Designing a nanobody against an Azotobacter ferritin-like protein

The surface this nanobody covers is mostly helix, with a short stretch of loop, and it mixes acidic, small polar and hydrophobic side chains. It belongs to a ferritin-like diiron domain-containing protein from Azotobacter beijerinckii, of which our sequence may be just one domain. None of these binders has been made or assayed, so every structure and binding effect is a prediction.

The target sequence: MNGLVRCAYRRLELAHVYRDTANELYGEANTSNGGMAKFFKNKAYYEKIRANALLEMLAEAAYHNKPVGSQ

The starting nanobody: QVQLQESGGGLVQAGGSLRLSCAASGNTFGILAMGWYRQAPGKEREFVASIRSYGFIFYADSVKGRFTISRDNAKNTVYLQMNSLKPEDTAVYYCAVFQRGPYFGTRSEKYWGQGTQVTVSS

This is the structural model for those sequences.
Amino acid sequence: MNGLVRCAYRRLELAHVYRDTANELYGEANTSNGGMAKFFKNKAYYEKIRANALLEMLAEAAYHNKPVGSQ
Amino acid sequence: QVQLQESGGGLVQAGGSLRLSCAASGNTFGILAMGWYRQAPGKEREFVASIRSYGFIFYADSVKGRFTISRDNAKNTVYLQMNSLKPEDTAVYYCAVFQRGPYFGTRSEKYWGQGTQVTVSS
């Protein structure tokens, strides 16, 4: 497996980790009250943004036939 | 699959301290977070503290300033130092880990220990 394909798989795996983390934190928010619920929602949102940013970078790289991480 | 063993619970007077340990064994690769939850009789399990692999530490408001979470990565062990204990801290304390799936593309999952009893008397 060439290094470009391996790097893309690692970035995609990281994006899935951030998405799964976001979903876990939303679950914590749903079972929390008041300030704790807001705290977990805010943390979940940041993880979701990190996941989406990686997925967007991967989509941009695939569109332009570029290796992941060249930006 | 990861296996979790809590220890360090017991009976303590109000104002006292306990230190909980949770050792992860078996498949310990890809642990993303380790943390503590507690469940008092007749209540739902609630979040206490977690430490993420990136170094971020989260505490429930009810324990902030009294409890300290830490992790020994070499031992795959998380600790909860509980100071200034109150009767309302009485609960079964559960260790949990959030772990990457065993194969590329599989979901990360949360796994739970068996629990250790903490009882704080007046």
């Amino acid at each position: 497996m060439n290094g470009l394909v391996r790097c893309a798989y690692r970035r995609l795996e990281l994006a899935h980790v951030y998405r799964d983390t976001a979903n876990e934190l939303y679950g914590e928010a749903n079972t929390s009250n008041g300030g704790m619920a807001k705290f977990f929602k805010n943390k979940a949102y940041y993880e979701k943004i990190r996941a989406n940013a990686l997925l967007e970078m991967l989509a941009e790289a695939a569109y332009h036939n570029k290796p992941v991480g060249s930006q | 699959q990861v296996q979790l063993q809590e220890s360090g619970g017991g009976l303590v007077q109000a104002g006292g301290s306990l230190r909980l340990s949770c050792a992860a064994s078996g498949n310990t690769f890809g642990i993303l977070a380790m943390g503590w939850y507690r469940q008092a009789p007749g209540k739902e399990r609630e979040f206490v503290a977690s430490i993420r692999s990136y170094g971020f530490i989260f505490y429930a408001d009810s324990v902030k300033g009294r409890f300290t979470i830490s992790r020994d990565n070499a031992k795959n062990t998380v600790y909860l130092q509980m100071n200034s204990l109150k009767p309302e801290d009485t609960a079964v304390y559960y260790c949990a880990v959030f772990q990457r799936g065993p194969y590329f593309g599989t979901r990360s999952e949360k796994y739970w220990g068996q629990g250790t009893q903490v009882t704080v008397s007046s």

Numbering runs sequentially along each chain, rather than by an antibody scheme. Every mutation is in the binder, and each design is compared with the parent sequence, the best one so far. The starting nanobody has no reliably predicted position on the target.

What happens if we change arginine 100 to valine and phenylalanine 104 to tyrosine? Both lie in CDR3, the third binding loop, and neither has known contacts. Predicted binding is essentially unchanged, so the parent stays. Removing a charge and adding a hydroxyl leaves the placement just as uncertain.

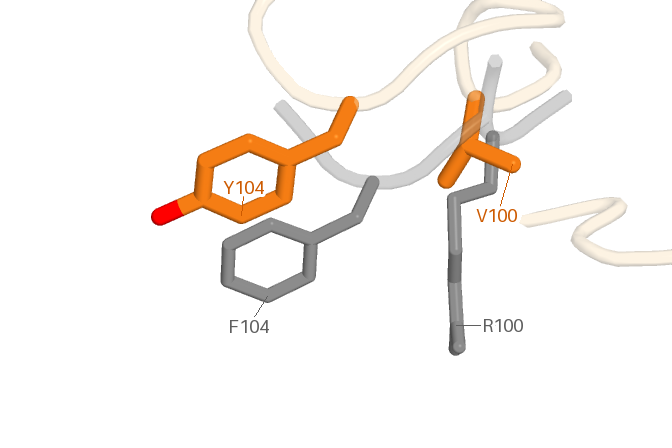
Arginine 100 to valine and phenylalanine 104 to tyrosine, with the old binder overlaid on the new pose, old side chains gray, new ones orange and no target residue (blue in these close-ups) near enough to draw. The close-ups each come from a single predicted structure, whose polar contacts are dashed; some don't hold up in repeat predictions, and the text doesn't count them.

What about CDR2, with arginine 52 to alanine and tyrosine 54 to aspartate? Again we have no dependable contacts to start from. The modelled interaction gets weaker. Two large side chains are gone, but without a trustworthy pose we cannot say what they supplied.

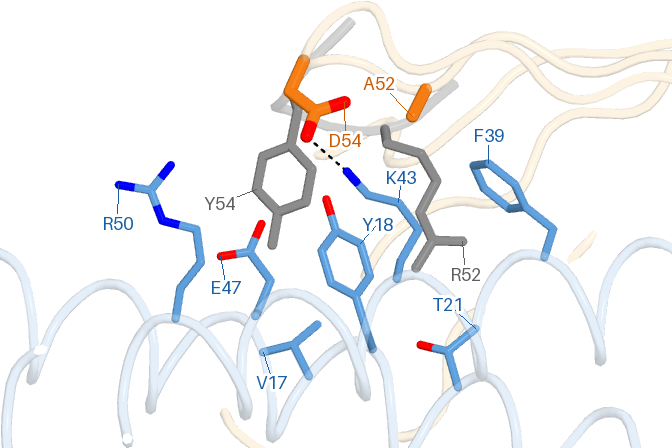
Arginine 52 to alanine and tyrosine 54 to aspartate, with target residues including Val17, Thr21 and Phe39.

Suppose tyrosine 54 to aspartate is paired instead with phenylalanine 58 to glutamine, another CDR2 residue without an assigned partner? The calculation disfavors this design, and its placement remains unsettled. Trading two aromatic rings for polar groups may remove useful packing surface.

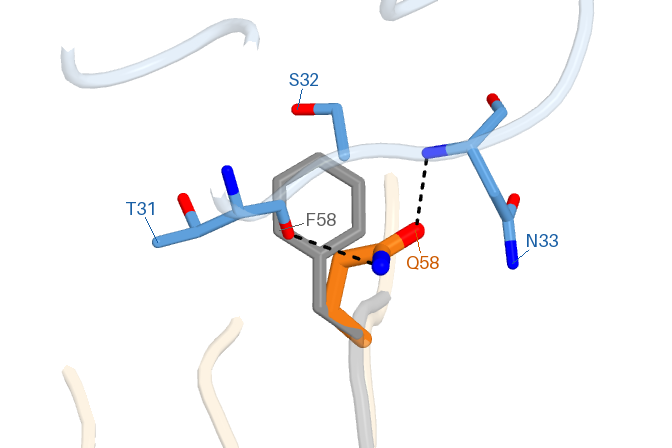
Phenylalanine 58 to glutamine, with the old binder overlaid on the new pose, beside target Thr31, Ser32 and Asn33.

How does CDR3 respond to phenylalanine 98 to arginine and serine 108 to leucine? Neither original residue can be placed against the target. Predicted binding is weaker, with no reliable contacts to explain why. We still hold the starting sequence.

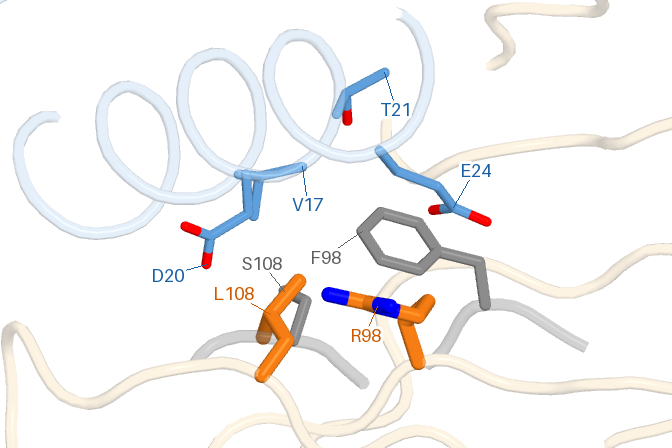
Phenylalanine 98 to arginine and serine 108 to leucine, with target Val17, Asp20, Thr21 and Glu24.

What do you expect from arginine 52 to leucine in CDR2, with threonine 106 to glutamate in CDR3? Their contacts, too, are undefined in the parent. Predicted binding is stronger, and this design becomes the parent sequence. A pose emerges in which Leu52 rests against the target's Glu24 and Leu25, while Glu106 makes no consistent contact. Leucine plausibly suits the target's leucine and the hydrocarbon stem of its glutamate, although the two mutations cannot be credited separately.

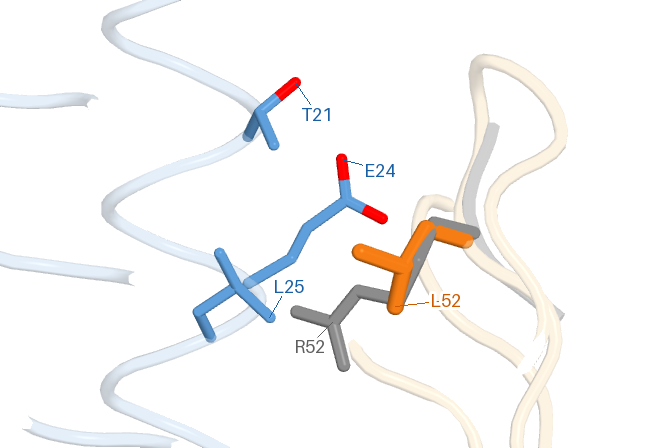
Arginine 52 to leucine, with the old binder overlaid on the new pose, beside target Thr21, Glu24 and Leu25.

Can we shift bulk between loops, with alanine 33 to isoleucine and leucine 52 to alanine? Ala33, in CDR1, touches the target's Glu24 and hydrogen bonds to it through its backbone; Leu52 covers Glu24 and Leu25. The modelled interaction gets much weaker, and the pose becomes unreliable. Isoleucine may crowd Glu24, alanine may leave Leu25 uncovered, or both.

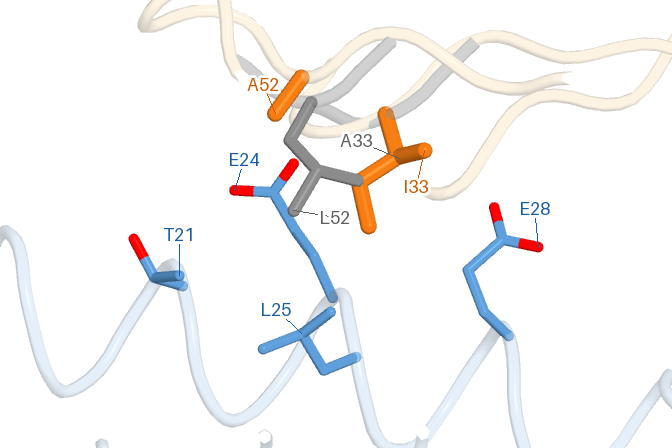
Alanine 33 to isoleucine and leucine 52 to alanine, overlaid on the earlier pose, with target Glu24, Leu25 and Glu28.

What do charges do in CDR2, if we change leucine 52 to glutamate and tyrosine 54 to arginine? Leu52 meets the target's Glu24 and Leu25, and Tyr54 lies against its Val17 and Asp20. This pair is strongly disfavored by the calculation, and no dependable pose remains. Glu52 would put like charges together, which might outweigh any attraction between Arg54 and the target's Asp20.

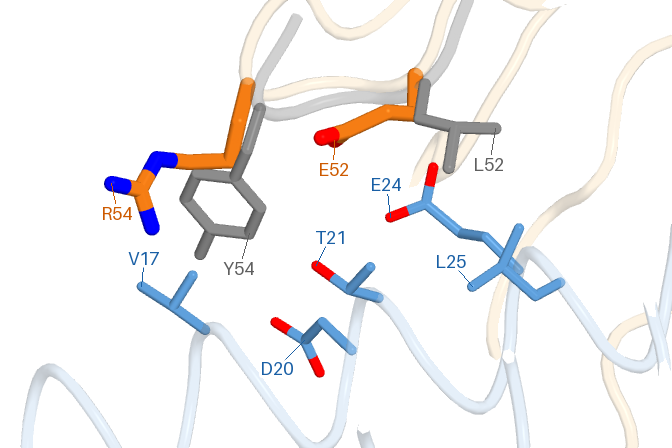
Leucine 52 to glutamate and tyrosine 54 to arginine, overlaid on the earlier pose, with target Val17, Asp20, Glu24 and Leu25.

Where do phenylalanine 98 to glutamine and phenylalanine 104 to tryptophan take us? In CDR3, Phe98 leans on the target's Glu24 and Gly27, while Phe104 has no regular partner. Predicted binding is much stronger, and both mutations enter the parent sequence. Gln98 keeps those contacts and adds hydrogen bonds to the target's Glu28 and the backbone of Glu24. The binder's Ser50 now also packs against Glu28, while Trp104 still has no lasting contact. An amide can satisfy polar groups that a phenyl ring only covers, which is a likely explanation, though tryptophan could help indirectly.

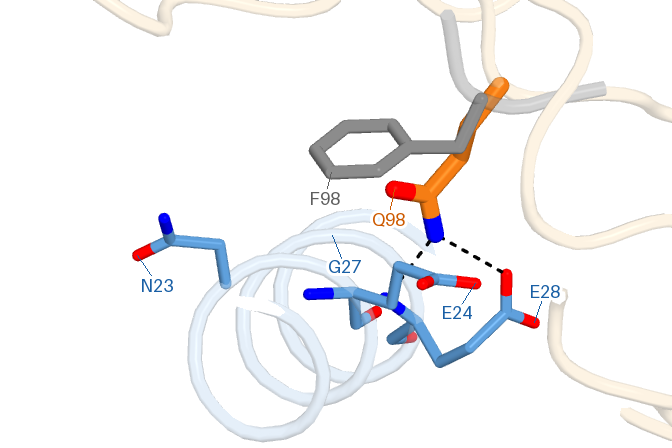
Phenylalanine 98 to glutamine, with target Asn23, Glu24, Gly27 and Glu28.

Next, what of alanine 33 to aspartate and phenylalanine 56 to leucine? Ala33 sits against the target's Glu24, bonding through its backbone, and Phe56 in CDR2 covers the target's Thr21. The modelled interaction gets far weaker, leaving the placement uncertain. Aspartate brings both bulk and negative charge next to Glu24. Together with the isoleucine design, this suggests little room at position 33, though the lost ring may also matter.

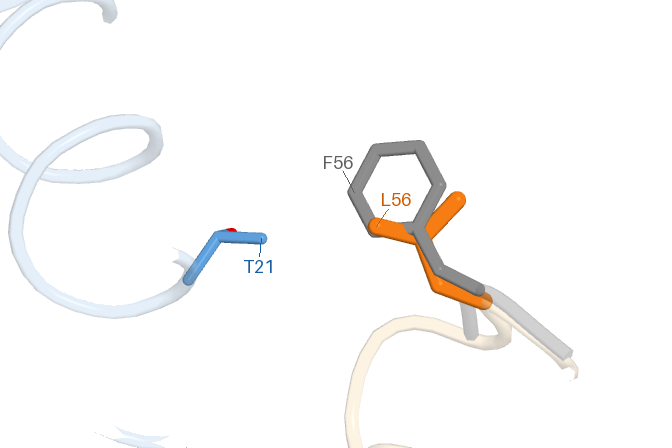
Phenylalanine 56 to leucine, overlaid on the earlier pose, with target Thr21.

How would serine 53 to asparagine and glutamine 98 to proline fare? Ser53, in CDR2, hydrogen bonds to the target's Glu24 through both backbone and side chain; Gln98 bonds to Glu28 and the Glu24 backbone. Predicted binding is much weaker, with no convincing pose. Proline cannot donate hydrogen bonds and constrains the loop, while asparagine may be too long to stand in for serine.

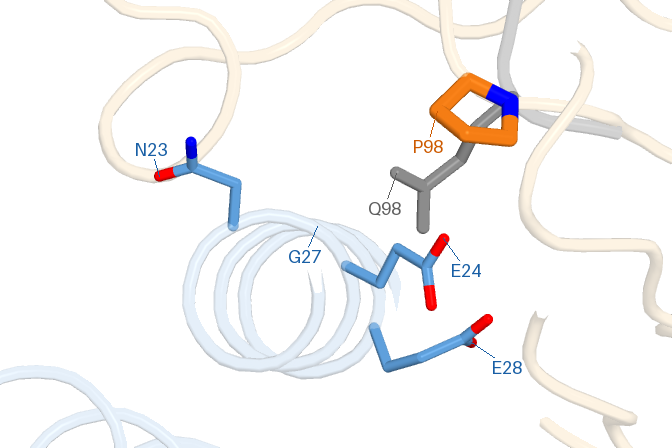
Glutamine 98 to proline, with target Asn23, Glu24, Gly27 and Glu28.

And serine 53 to threonine, with lysine 110 to aspartate? Ser53 holds the target's Glu24. Lys110, in CDR3, forms a salt bridge with the target's Glu28 and hydrogen bonds to Thr31 and the Gly27 backbone. The calculation strongly disfavors the design and cannot place it reliably. Reversing the charge beside Glu28 probably turns attraction into repulsion, and threonine's extra methyl may crowd Glu24.

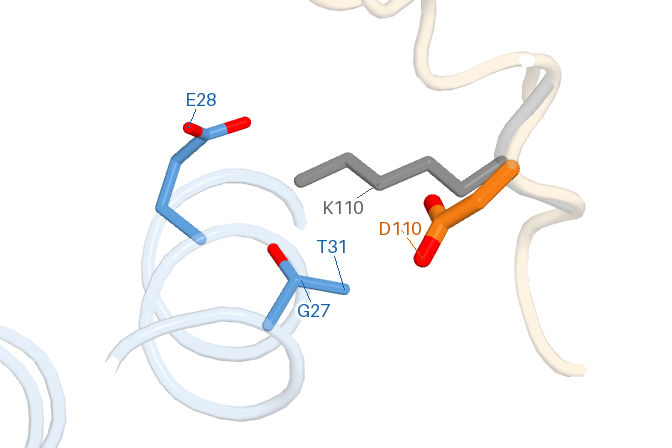
Lysine 110 to aspartate, overlaid on the earlier pose, with target Gly27, Glu28 and Thr31.

What follows from leucine 32 to alanine and glutamine 98 to arginine? Leu32, in CDR1, presses on the target's Glu24, and Gln98 bridges Glu24 and Glu28. The modelled interaction gets much weaker, and the pose is no longer dependable. Arginine might seem a natural partner for these acids, but it may be too long here, and alanine gives up packing surface.

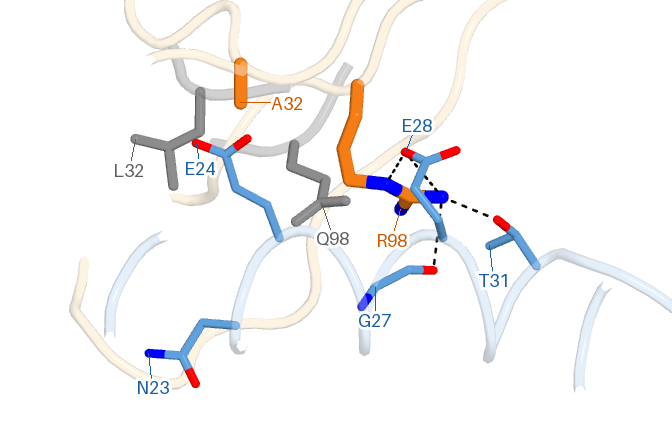
Leucine 32 to alanine and glutamine 98 to arginine, with target residues including Glu24, Glu28 and Thr31.

Consider tyrosine 59 to valine and lysine 110 to tyrosine: which way do they go? Tyr59, in CDR2, only grazes the target's Met36, whereas Lys110 engages Gly27, Glu28 and Thr31. Predicted binding is far weaker. Val59 has no consistent contact. Tyr110 lies against Gly27 and Thr31 and hydrogen bonds to Glu28, but the salt bridge is gone. The binder's Tyr37 and Ser50 also lose contacts with Glu28, and Ala33 stops packing against Glu24, suggesting a wider disturbance.

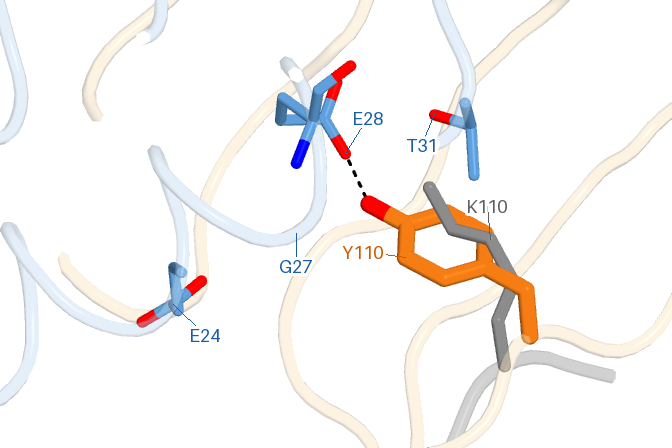
Lysine 110 to tyrosine, with target Glu24, Gly27, Glu28 and Thr31.

What if CDR2 receives serine 50 to histidine and phenylalanine 56 to glutamine? Ser50 touches and hydrogen bonds to the target's Glu28, and Phe56 rests on Thr21. The pair is heavily disfavored by the calculation. His50 keeps the Glu28 contacts and reaches the target's Phe40, but Gln56 only brushes Thr21, and the binder's Lys110 loses its bond to the Gly27 backbone. The loss may come from the missing phenyl ring or from histidine displacing its neighbours.

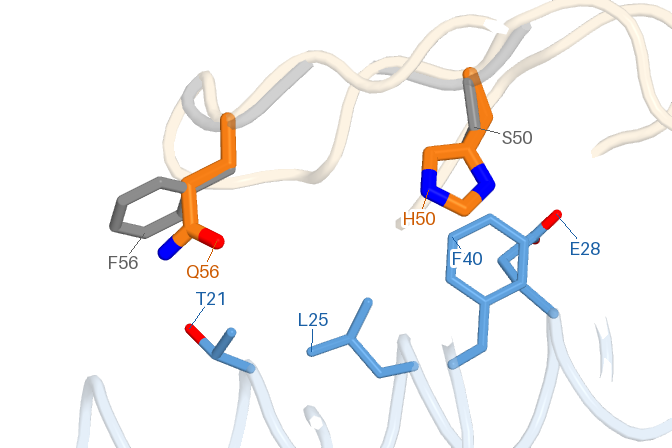
Serine 50 to histidine and phenylalanine 56 to glutamine, with target Thr21, Leu25, Glu28 and Phe40.

What about two conservative mutations, leucine 52 to isoleucine and lysine 110 to arginine? Leu52 spans the target's Glu24 and Leu25, while Lys110 bonds to Gly27, Glu28 and Thr31. Predicted binding is much weaker. Ile52 touches only Glu24, and Arg110 keeps the salt bridge and the Gly27 bond but drops the hydrogen bond to Thr31. The binder's Ala33 and Ser50 lose packing as well. Shape seems to matter even when charge and hydrophobicity are preserved.

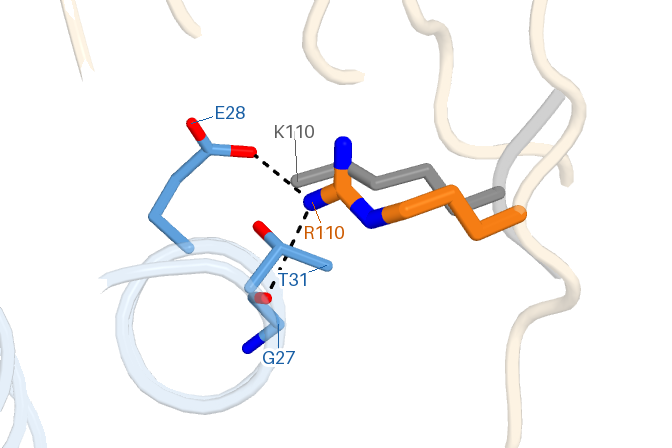
Lysine 110 to arginine, with target Gly27, Glu28 and Thr31.

How do tyrosines behave in CDR2, with leucine 52 to tyrosine and phenylalanine 58 to tyrosine? Leu52 meets the target's Glu24 and Leu25, and Phe58 nestles among its Leu25, Phe39, Phe40 and Lys43. The modelled interaction gets far weaker, and no reliable pose is found. A ring may overfill position 52, and a hydroxyl at 58 may be costly to bury in so hydrophobic a patch.

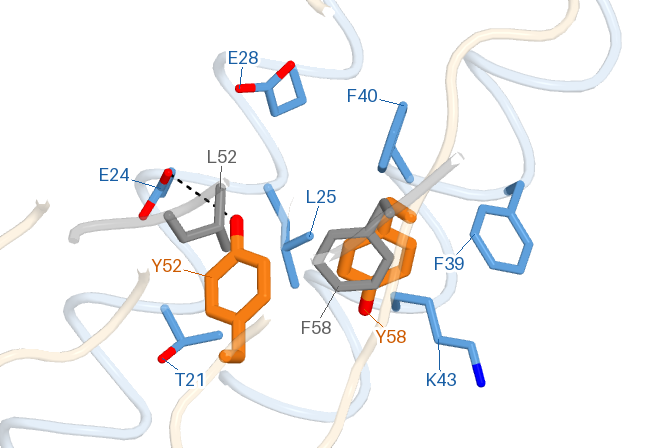
Leucine 52 to tyrosine and phenylalanine 58 to tyrosine, with target residues including Glu24, Leu25, Phe39 and Phe40.

Now pair glutamine 98 to arginine with tyrosine 54 to asparagine: what is your guess? Gln98 bonds to the target's Glu24 and Glu28, while Tyr54 covers Val17 and Asp20 and hydrogen bonds to the latter. The calculation strongly disfavors this design. Arg98 does form a salt bridge with Glu28, and Asn54 bonds to the target's Thr21. However, the contacts with Val17 and Asp20 disappear, as do the hydrogen bonds from the binder's framework Tyr37 to Glu28 and Thr31. The new salt bridge apparently cannot pay for the rearrangement.

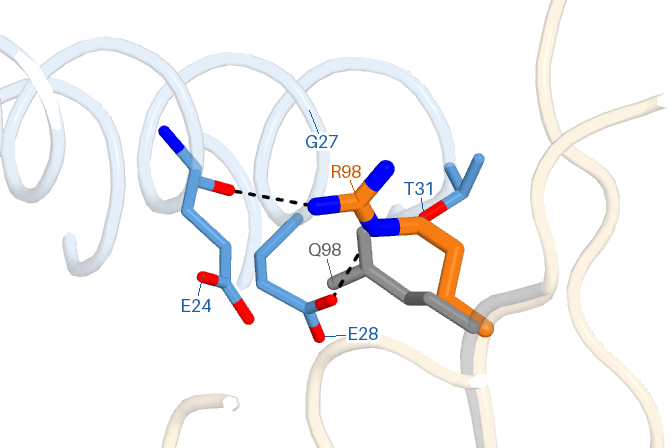
Glutamine 98 to arginine, with the old binder overlaid on the new pose, beside target Glu24, Gly27, Glu28 and Thr31.

What comes of combining leucine 52 to isoleucine with serine 53 to asparagine? Leu52 lies on the target's Glu24 and Leu25, and Ser53 bonds twice to Glu24. Predicted binding is much weaker. Ile52 keeps both partners this time, but Asn53 retains only the backbone bond. The binder's Ser50 lets go of Glu28, and Tyr54 loses its bond to Asp20. New contacts from its Arg100 to the target's Asp20, and from Trp104 to Arg19, hint at a shifted fit that does not compensate.

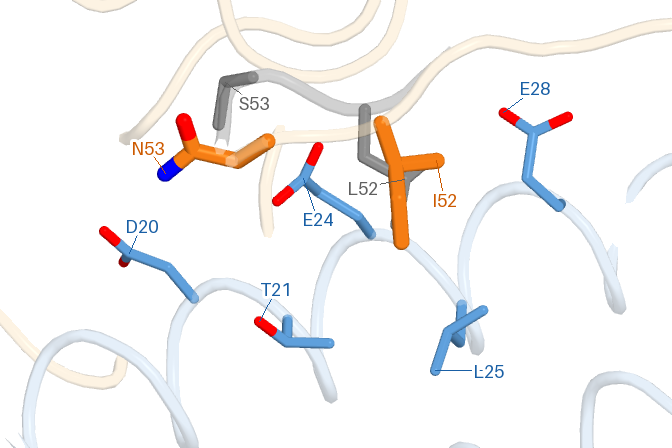
Leucine 52 to isoleucine and serine 53 to asparagine, with target residues including Glu24, Leu25 and Glu28.

How about leucine 32 to lysine and serine 50 to asparagine? Leu32 packs against the target's Glu24, and Ser50 touches and bonds to Glu28. The modelled interaction gets much weaker. Both replacements keep those contacts, although Lys32 gains no salt bridge. The binder's Ala33 loses its packing on Glu24, and Lys110 its bond to the Gly27 backbone. These small differences do not fully explain so large a drop.

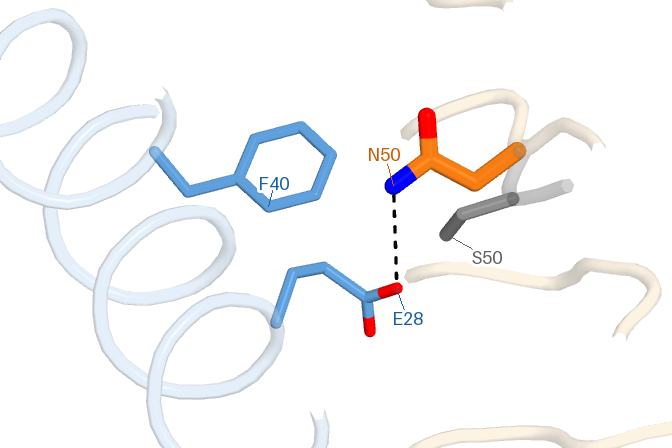
Serine 50 to asparagine, with target Glu28 and Phe40.

The best design overall therefore carries arginine 52 to leucine, threonine 106 to glutamate, phenylalanine 98 to glutamine and phenylalanine 104 to tryptophan. Its predicted binding is much stronger than that of the starting nanobody, though the modelled interface is only moderately certain.

Its sequence: QVQLQESGGGLVQAGGSLRLSCAASGNTFGILAMGWYRQAPGKEREFVASILSYGFIFYADSVKGRFTISRDNAKNTVYLQMNSLKPEDTAVYYCAVQQRGPYWGERSEKYWGQGTQVTVSS

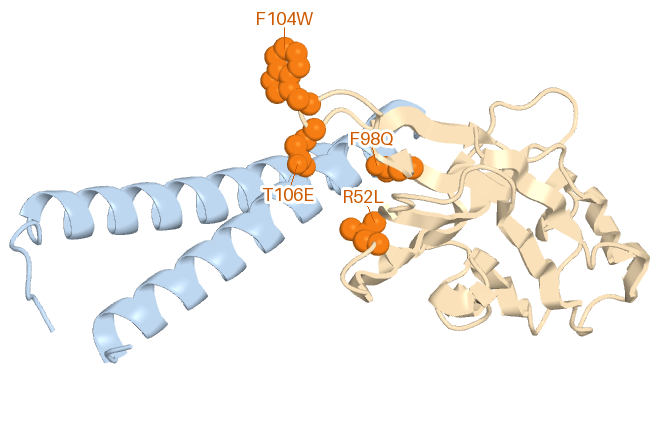
The whole final complex, with the target pale blue, the binder pale orange and the side chains that differ from the start as orange spheres.

So what does this target want from a binder? The predictions favor a close fit around its Glu24 and Glu28. On the binder, that means small residues at 33, 50 and 53, with the two serines supplying hydrogen bonds, and leucines at 32 and 52 for packing. A neutral glutamine at 98 links both glutamates, and a lysine at 110 pairs with Glu28 while reaching Gly27 and Thr31.

Around that centre they favor aromatic side chains: Tyr54 on the target's Val17 and Asp20, Phe56 on Thr21, and Phe58 in the patch formed by Leu25, Phe39 and Phe40. The binder's framework extends the interface, with Tyr37 bonding to Glu28 and Thr31, Trp112 against Thr31, Phe47 against Met36 and Phe40, and Glu44 and Arg45 bonding to Asn33.

The calculation disfavors designs that put acids beside the two glutamates, enlarge the small residues or strip the CDR2 rings. Adding positive charge is no shortcut either, and even near-identical replacements fare poorly. Since every mutation came with a partner, these preferences for individual positions remain inferences.